# Mutating a minibinder against a truncated hemoglobin

The target, a group III truncated hemoglobin from Chitiniphilus: MSSLAYAIGIDRIMAVIDDFIDVASQHPVMIALISRAPAATPWRQRLLAFWYAALDGESYRLAARNDEASLFNLVGSSEWRTLDEVLRGAIERNLPPYLARQWDRRLDSIGESIPG

The starting binder, 88 residues long: DELDEEDLKELNKEFIEDLKAFLKVMRRHFEEQRREEGEEEGDSEEDEEKFLKYLFENGFKFFKYYFPDYDEDEARKIFKKLFKKYMQ

Predicted complex (target, then binder):
Amino acid sequence: MSSLAYAIGIDRIMAVIDDFIDVASQHPVMIALISRAPAATPWRQRLLAFWYAALDGESYRLAARNDEASLFNLVGSSEWRTLDEVLRGAIERNLPPYLARQWDRRLDSIGESIPG
Amino acid sequence: DELDEEDLKELNKEFIEDLKAFLKVMRRHFEEQRREEGEEEGDSEEDEEKFLKYLFENGFKFFKYYFPDYDEDEARKIFKKLFKKYMQ
Repeated sequence: MSSLAYAIGIDRIMAVIDDFIDVASQHPVMIALISRAPAATPWRQRLLAFWYAALDGESYRLAARNDEASLFNLVGSSEWRTLDEVLRGAIERNLPPYLARQWDRRLDSIGESIPG
Repeated sequence: DELDEEDLKELNKEFIEDLKAFLKVMRRHFEEQRREEGEEEGDSEEDEEKFLKYLFENGFKFFKYYFPDYDEDEARKIFKKLFKKYMQ
């Protein structure tokens, strides 16, 4: 497959994001992080756009627009470690293992791209 | 009012950019799927109709995820206008 986003499919990506948000809304570190953004921040939409682009690997346009509430600003921080753990849980609960491993590897790559 | 007009306009602008990018990706995926199935190139009219249906259905899922509060009929009417405007 040339695109992991296509292989997973948008319905499953949405399920992972909704699960992630549900768990993150109960996590003290993630609540504190969310509180730093404007109250009306459309996190469901921002995370979908970010992850669809990241999983496609060639949709640079979507990823570039997330800089204000961007997950890129978290890489290398202790908050990233928490986000990573919560997200991997959501990935593994919602995807068959062979697809989950590929998304997990994409997360590994993002975490390695920033010195920290 | 729970969302002001400026917030709604900003969400619409961001959505339009995301929708265009998403539809571009969907076109690429559709073409890759056809190539893997070994279909011949050049049947343009039937392929265009299948392509547009594919884009509409997946774009509508994308729209509903961004705007879950619209009812189904209202969402479809709005998205049809957006699709026609940005796929012309």

The site is mostly helical. Target residues Ile10, Met14, Leu48 and Tyr52 form a hydrophobic patch bordered by charged side chains, and the binder lays its second and third helices across it. All structures and binding effects described here, however plausible, are computed rather than measured.

Every mutation is in the binder. Each design is compared with the parent sequence, meaning the best one so far.

## Design 1: E17D, D18S and F62H

Binder Glu17 and Asp18 form salt bridges with target Arg65, and Asp18 also touches target Leu62. On helix 3, Phe62 rests against target Ile10 and Leu48. Predicted affinity falls sharply, and no reliable bound structure emerges. Weaker charge pairing and a more polar ring on the hydrophobic patch could both contribute.

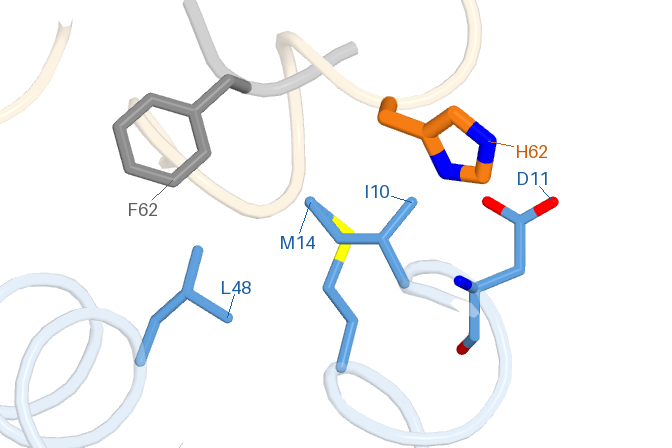
F62H laid onto the parent's pose near target Ile10 and Leu48, with the old side chain gray, the new one orange and target residues blue. In every panel, a dashed line is a polar contact in that particular model; the text counts only contacts that most of the models share.

## Design 2: V25W, K61R and Y65I

Val25 touches target Tyr52 and Asp56, while Lys61 pairs with target Asp11. Tyr65 lies among target Met14, Asp18, Arg44 and Leu48. Together, the mutations are expected to reduce affinity greatly. The binder's placement is uncertain, but crowding at position 25 and loss of the ring at 65 are plausible causes.

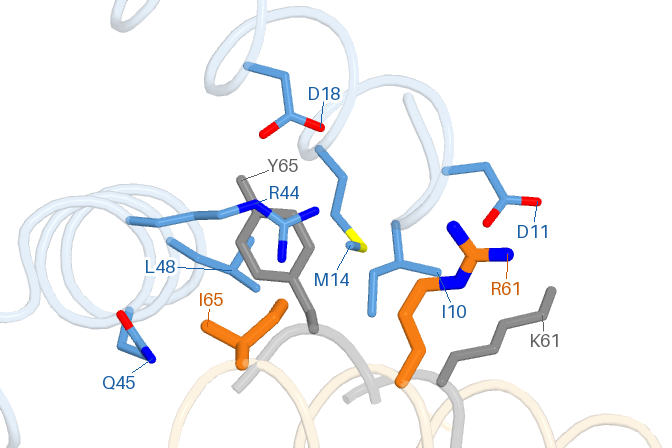
Y65I and K61R beside target Asp11, Met14, Asp18 and Leu48.

## Design 3: R28L

Arg28, on helix 2, makes salt bridges with target Asp56 and Glu58. Leucine is predicted to diminish binding. No dependable complex is obtained, though an uncharged side chain presumably suits this acidic edge less well.

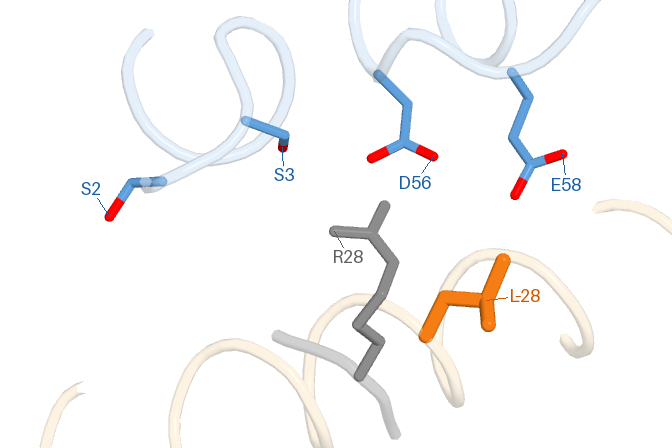
R28L near target Asp56 and Glu58.

## Design 4: D18I, Y65W and Y66R

Binder Asp18 meets target Leu62 and Arg65, Tyr65 hydrogen-bonds to target Asp18, and Tyr66 lies against target Gln45. Predicted affinity falls, and the new contacts cannot be established. Isoleucine cannot keep the salt bridge at position 18, but its effect is inseparable from those of the other two mutations.

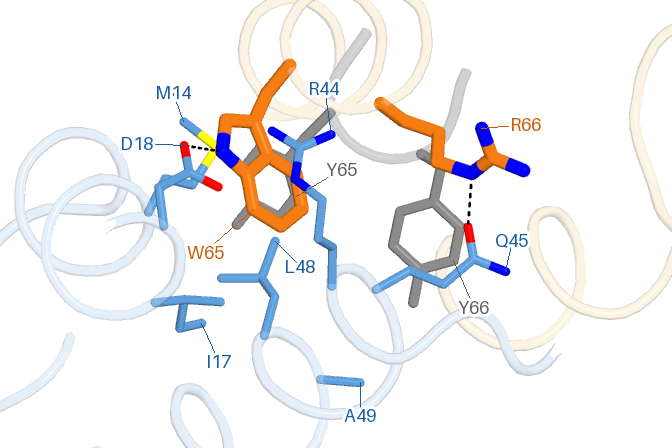
Y65W and Y66R with target Met14, Asp18, Arg44 and Gln45.

## Design 5: Y65R

Tyr65 covers target Met14 and Leu48 while hydrogen-bonding to target Asp18 and Arg44. With arginine in its place, predicted affinity falls steeply, leaving no trustworthy pose. Arginine could in principle pair with the target's aspartate, but its flexible chain probably replaces a broad aromatic surface poorly.

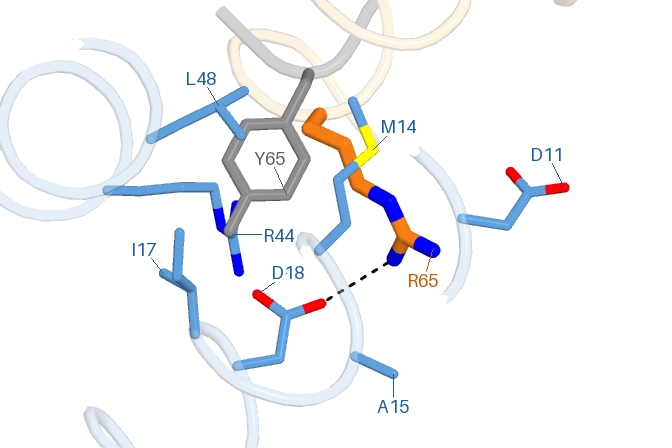
Y65R among target Met14, Asp18, Arg44 and Leu48.

## Design 6: F62A

The ring of Phe62 contacts target Ile10 and Leu48. Trimming it to alanine is expected to reduce affinity. The bound arrangement is unresolved, but a methyl group is probably too small to cover these nonpolar residues.

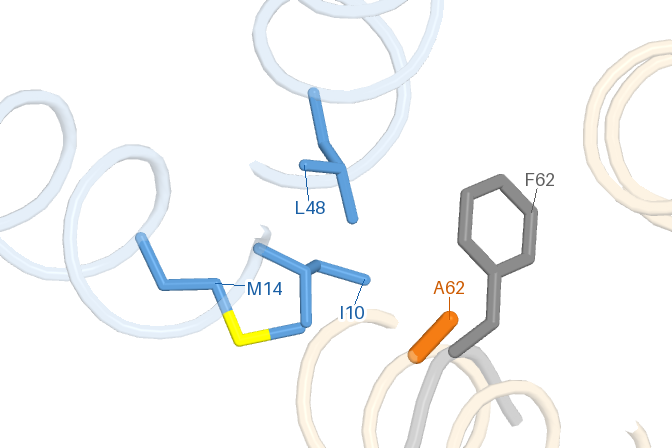
F62A facing target Ile10, Met14 and Leu48.

## Design 7: D18Y, F22E and R28D

Along helix 2, Asp18 pairs with target Arg65, Phe22 touches target Ile10 and Tyr52, and Arg28 pairs with target Asp56 and Glu58. The combination is predicted to diminish binding severely and yields no convincing complex. Likely penalties include a lost salt bridge, a charge buried in the hydrophobic patch and repulsion at the acidic edge.

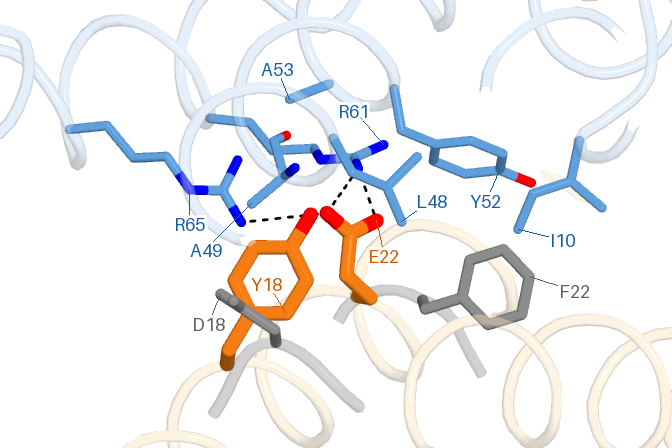
D18Y and F22E near target Ile10, Tyr52 and Arg65.

## Design 8: Y65L

Tyr65 offers both a ring to target Met14 and Leu48 and a hydrogen bond to target Asp18. Leucine is expected to reduce affinity greatly. Although the binder cannot be placed with confidence, the result suggests that hydrophobicity alone is insufficient here.

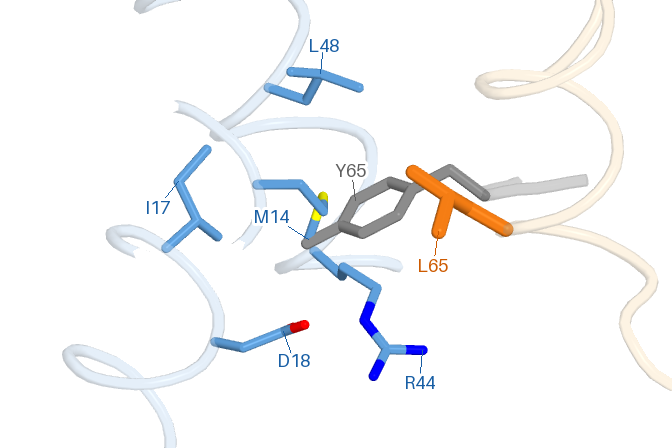
Y65L beside target Met14, Asp18 and Leu48.

## Design 9: M26A

Met26, on helix 2, leans against target Tyr52. With alanine, predicted affinity rises, and M26A enters the parent sequence.

Ala26 still touches Tyr52. Binder Val25 shifts from target Asp56 to Ala53, while binder His29 gains contact with target Ala5 and a hydrogen bond to the Tyr52 backbone. Hydrogen bonds from His29 to target Ser3 and from binder Tyr65 to target Arg44 are lost. The smaller side chain may let helix 2 settle more snugly.

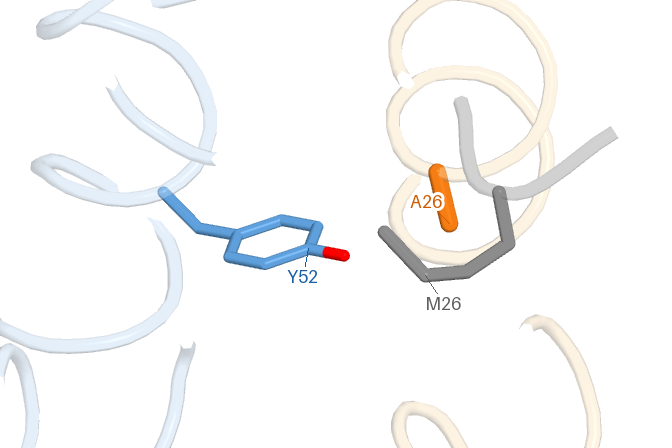
M26A against target Tyr52.

## Design 10: E17Y

Glu17 forms a salt bridge with target Arg65. Predicted affinity falls sharply with tyrosine, and no clear binding mode remains. A negative charge probably matters beside this arginine-bearing stretch of the target.

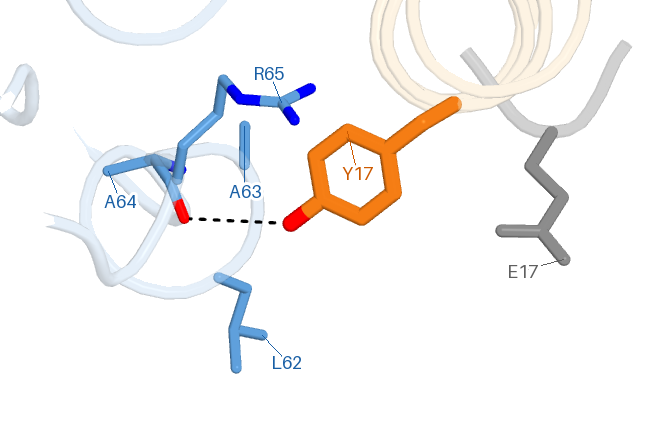
E17Y near target Leu62 and Arg65.

## Design 11: E14P, A21P and E32R

Glu14 and Ala21 only graze target Asn66 and Arg65, respectively, while Glu32 touches target Ser2. These mutations are predicted to diminish binding greatly. There is no reliable structure to inspect, but proline lacks the backbone hydrogen that a helix needs, so two of them may disrupt helix 2.

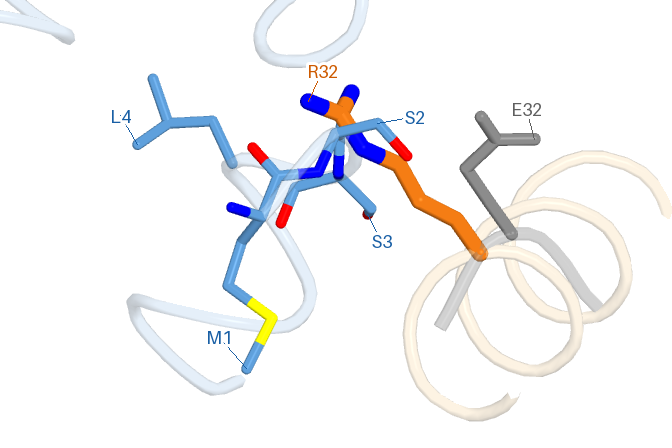
E32R laid onto the parent's pose near target Met1, Ser2 and Ser3.

## Design 12: F62L

In the current parent sequence, Phe62 rests on target Leu48. Leucine is expected to reduce affinity. It merely brushes target Ile10, Met14 and Leu48, and helix 2 loses packing contacts with target Ala5, Tyr52 and Ala53, although binder Tyr65 regains its bond to target Arg44. As with alanine, the side chain seems too small to fill the space.

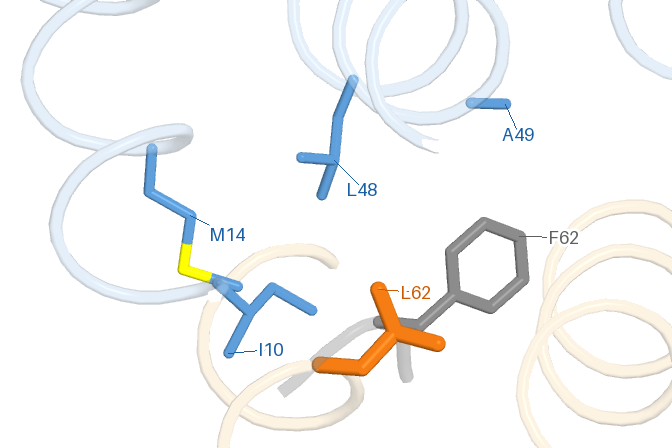
F62L facing target Ile10, Met14 and Leu48.

## Design 13: V25Y

Val25 sits against target Tyr52 and Ala53. Predicted affinity falls steeply with tyrosine. No credible pose is found, possibly because a large ring cannot fit where the helices approach so closely.

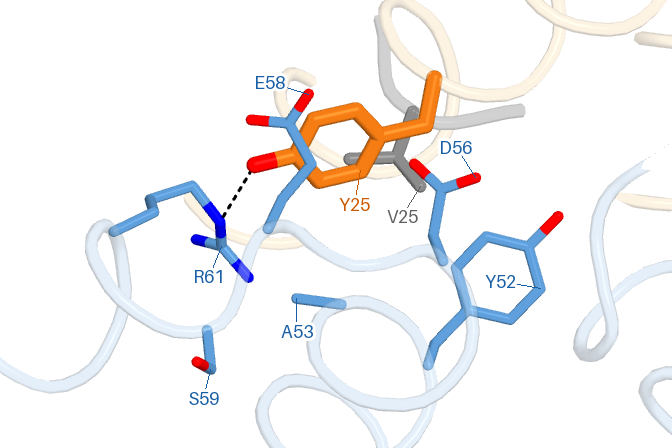
V25Y beside target Tyr52, Ala53 and Asp56.

## Design 14: V25A, R28L and F62L

Val25 contacts target Tyr52 and Ala53, Phe62 contacts target Leu48, and Arg28 now has no consistent partner. The trio is predicted to diminish binding severely, leaving the complex undefined. Shrinking hydrophobic side chains on both helices may compound the cost of each change.

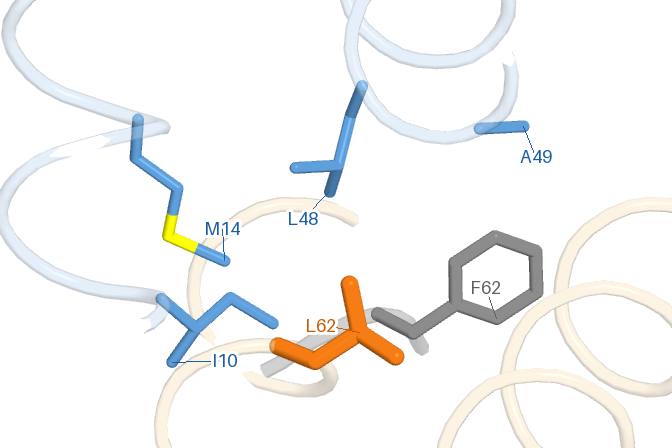
F62L near target Ile10, Leu48 and Ala49.

## Design 15: V25A

Here Val25, which lies on target Tyr52 and Ala53, changes alone. Predicted affinity falls. Ala25 scarcely reaches target Tyr52 and Asp56, and binder Ala26 and His29 lose contacts too, while helix 3 gains some with target Ile10, Arg44 and Gln45. Taken with V25Y, this suggests that valine is close to the ideal size.

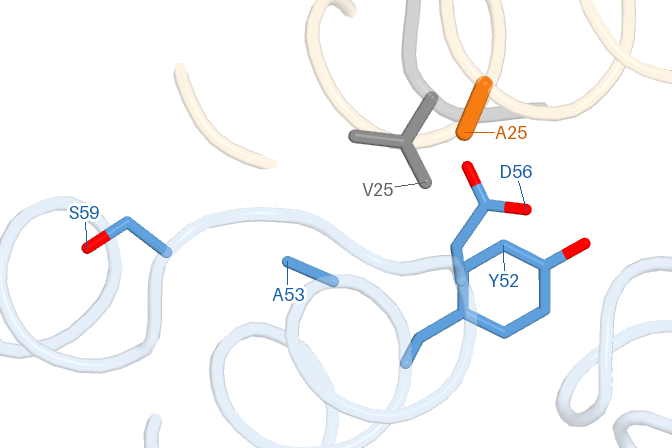
V25A with target Tyr52, Ala53 and Asp56.

## Design 16: E32K

Glu32 touches Ser2 near the target's amino terminus. Reversing its charge is expected to enhance affinity, and E32K joins M26A in the parent sequence.

Lys32 contacts target Ser3 and Asp56, forming a salt bridge with the aspartate and a hydrogen bond to its backbone. Binder His29 gives up its own hydrogen bond to Asp56. A positive charge probably complements this acidic edge better. Arginine at this position in design 11 came with two prolines, which may have masked any benefit.

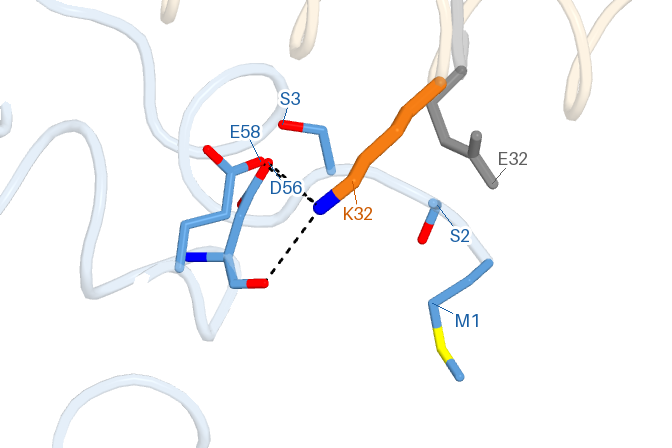
E32K near target Ser2, Ser3, Asp56 and Glu58.

## Design 17: E36S, Y65W and Y66R

Glu36 touches target Ser2, Tyr65 lies among target Met14, Ile17, Asp18, Arg44 and Leu48, and Tyr66 meets target Gln45. The combination is predicted to boost binding, and all three mutations are kept.

Ser36 still touches Ser2. Trp65 retains the tyrosine's packing partners and hydrogen-bonds to target Asp18 and Arg44, while Arg66 adds a hydrogen bond to Gln45. Elsewhere, binder Glu14 and Glu17 gain salt bridges with target Arg46 and Arg61, and binder Phe15 reaches Gln45. Binder Asp18 loses its bridge to target Arg65, and Phe22 its contact with target Leu48.

No single mutation can be credited. Y65W and Y66R also appear in design 4, so the different outcome there may reflect D18I, the absence of E36S or the earlier parent sequence.

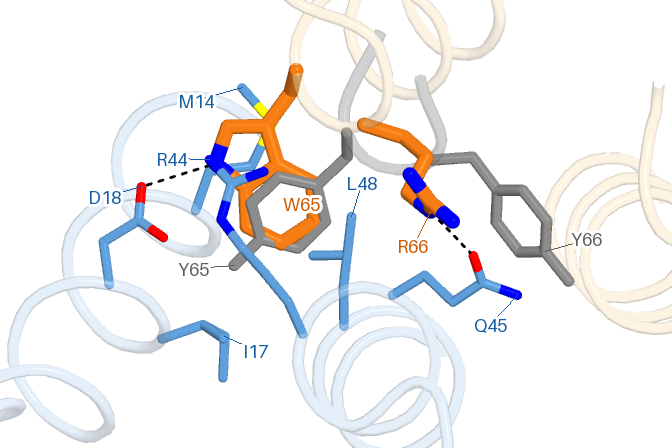
Y65W and Y66R among target Met14, Ile17, Asp18, Arg44, Gln45 and Leu48.

## What the target asks of a binder

The best sequence is design 17, which carries M26A, E32K, E36S, Y65W and Y66R. Its predicted affinity is far above that of the starting binder, and its interface is modelled with confidence.

Final sequence: DELDEEDLKELNKEFIEDLKAFLKVARRHFEKQRRSEGEEEGDSEEDEEKFLKYLFENGFKFFKWRFPDYDEDEARKIFKKLFKKYMQ

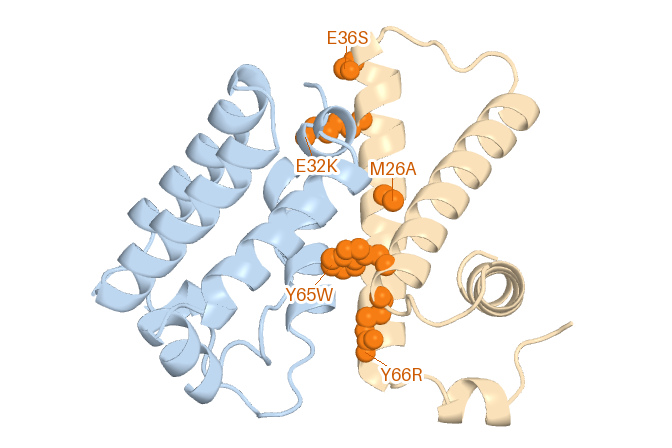
The final complex, with the target pale blue, the binder pale orange and side chains that differ from the start as orange spheres.

The predictions favor a hydrophobic center with closely matched side-chain sizes. Binder Phe22 covers target Ile10 and Tyr52, and Phe62 covers target Leu48. Beside Tyr52, valine is preferred at binder position 25 and alanine at 26, with His29 bonding to the target backbone. Position 65 favors a large aromatic residue, tyrosine or tryptophan, that can donate a hydrogen bond to target Asp18.

Around this center, they favor complementary charges. Acidic binder residues 14, 17 and 18 face target Arg46 and Arg61, while binder Arg28 and Lys61 pair with target Glu58 and Asp11. Lysine is preferred to glutamate at position 32, although in the final model it lies against the target's first three residues and no longer bridges to Asp56.

The changes to avoid, on these predictions, are shrinking Phe62, making position 25 much larger or smaller, removing the ring at 65, and neutralizing Glu17 or Arg28. Prolines in helix 2 and a charge at position 22 also look unfavorable, though they appear only alongside other mutations.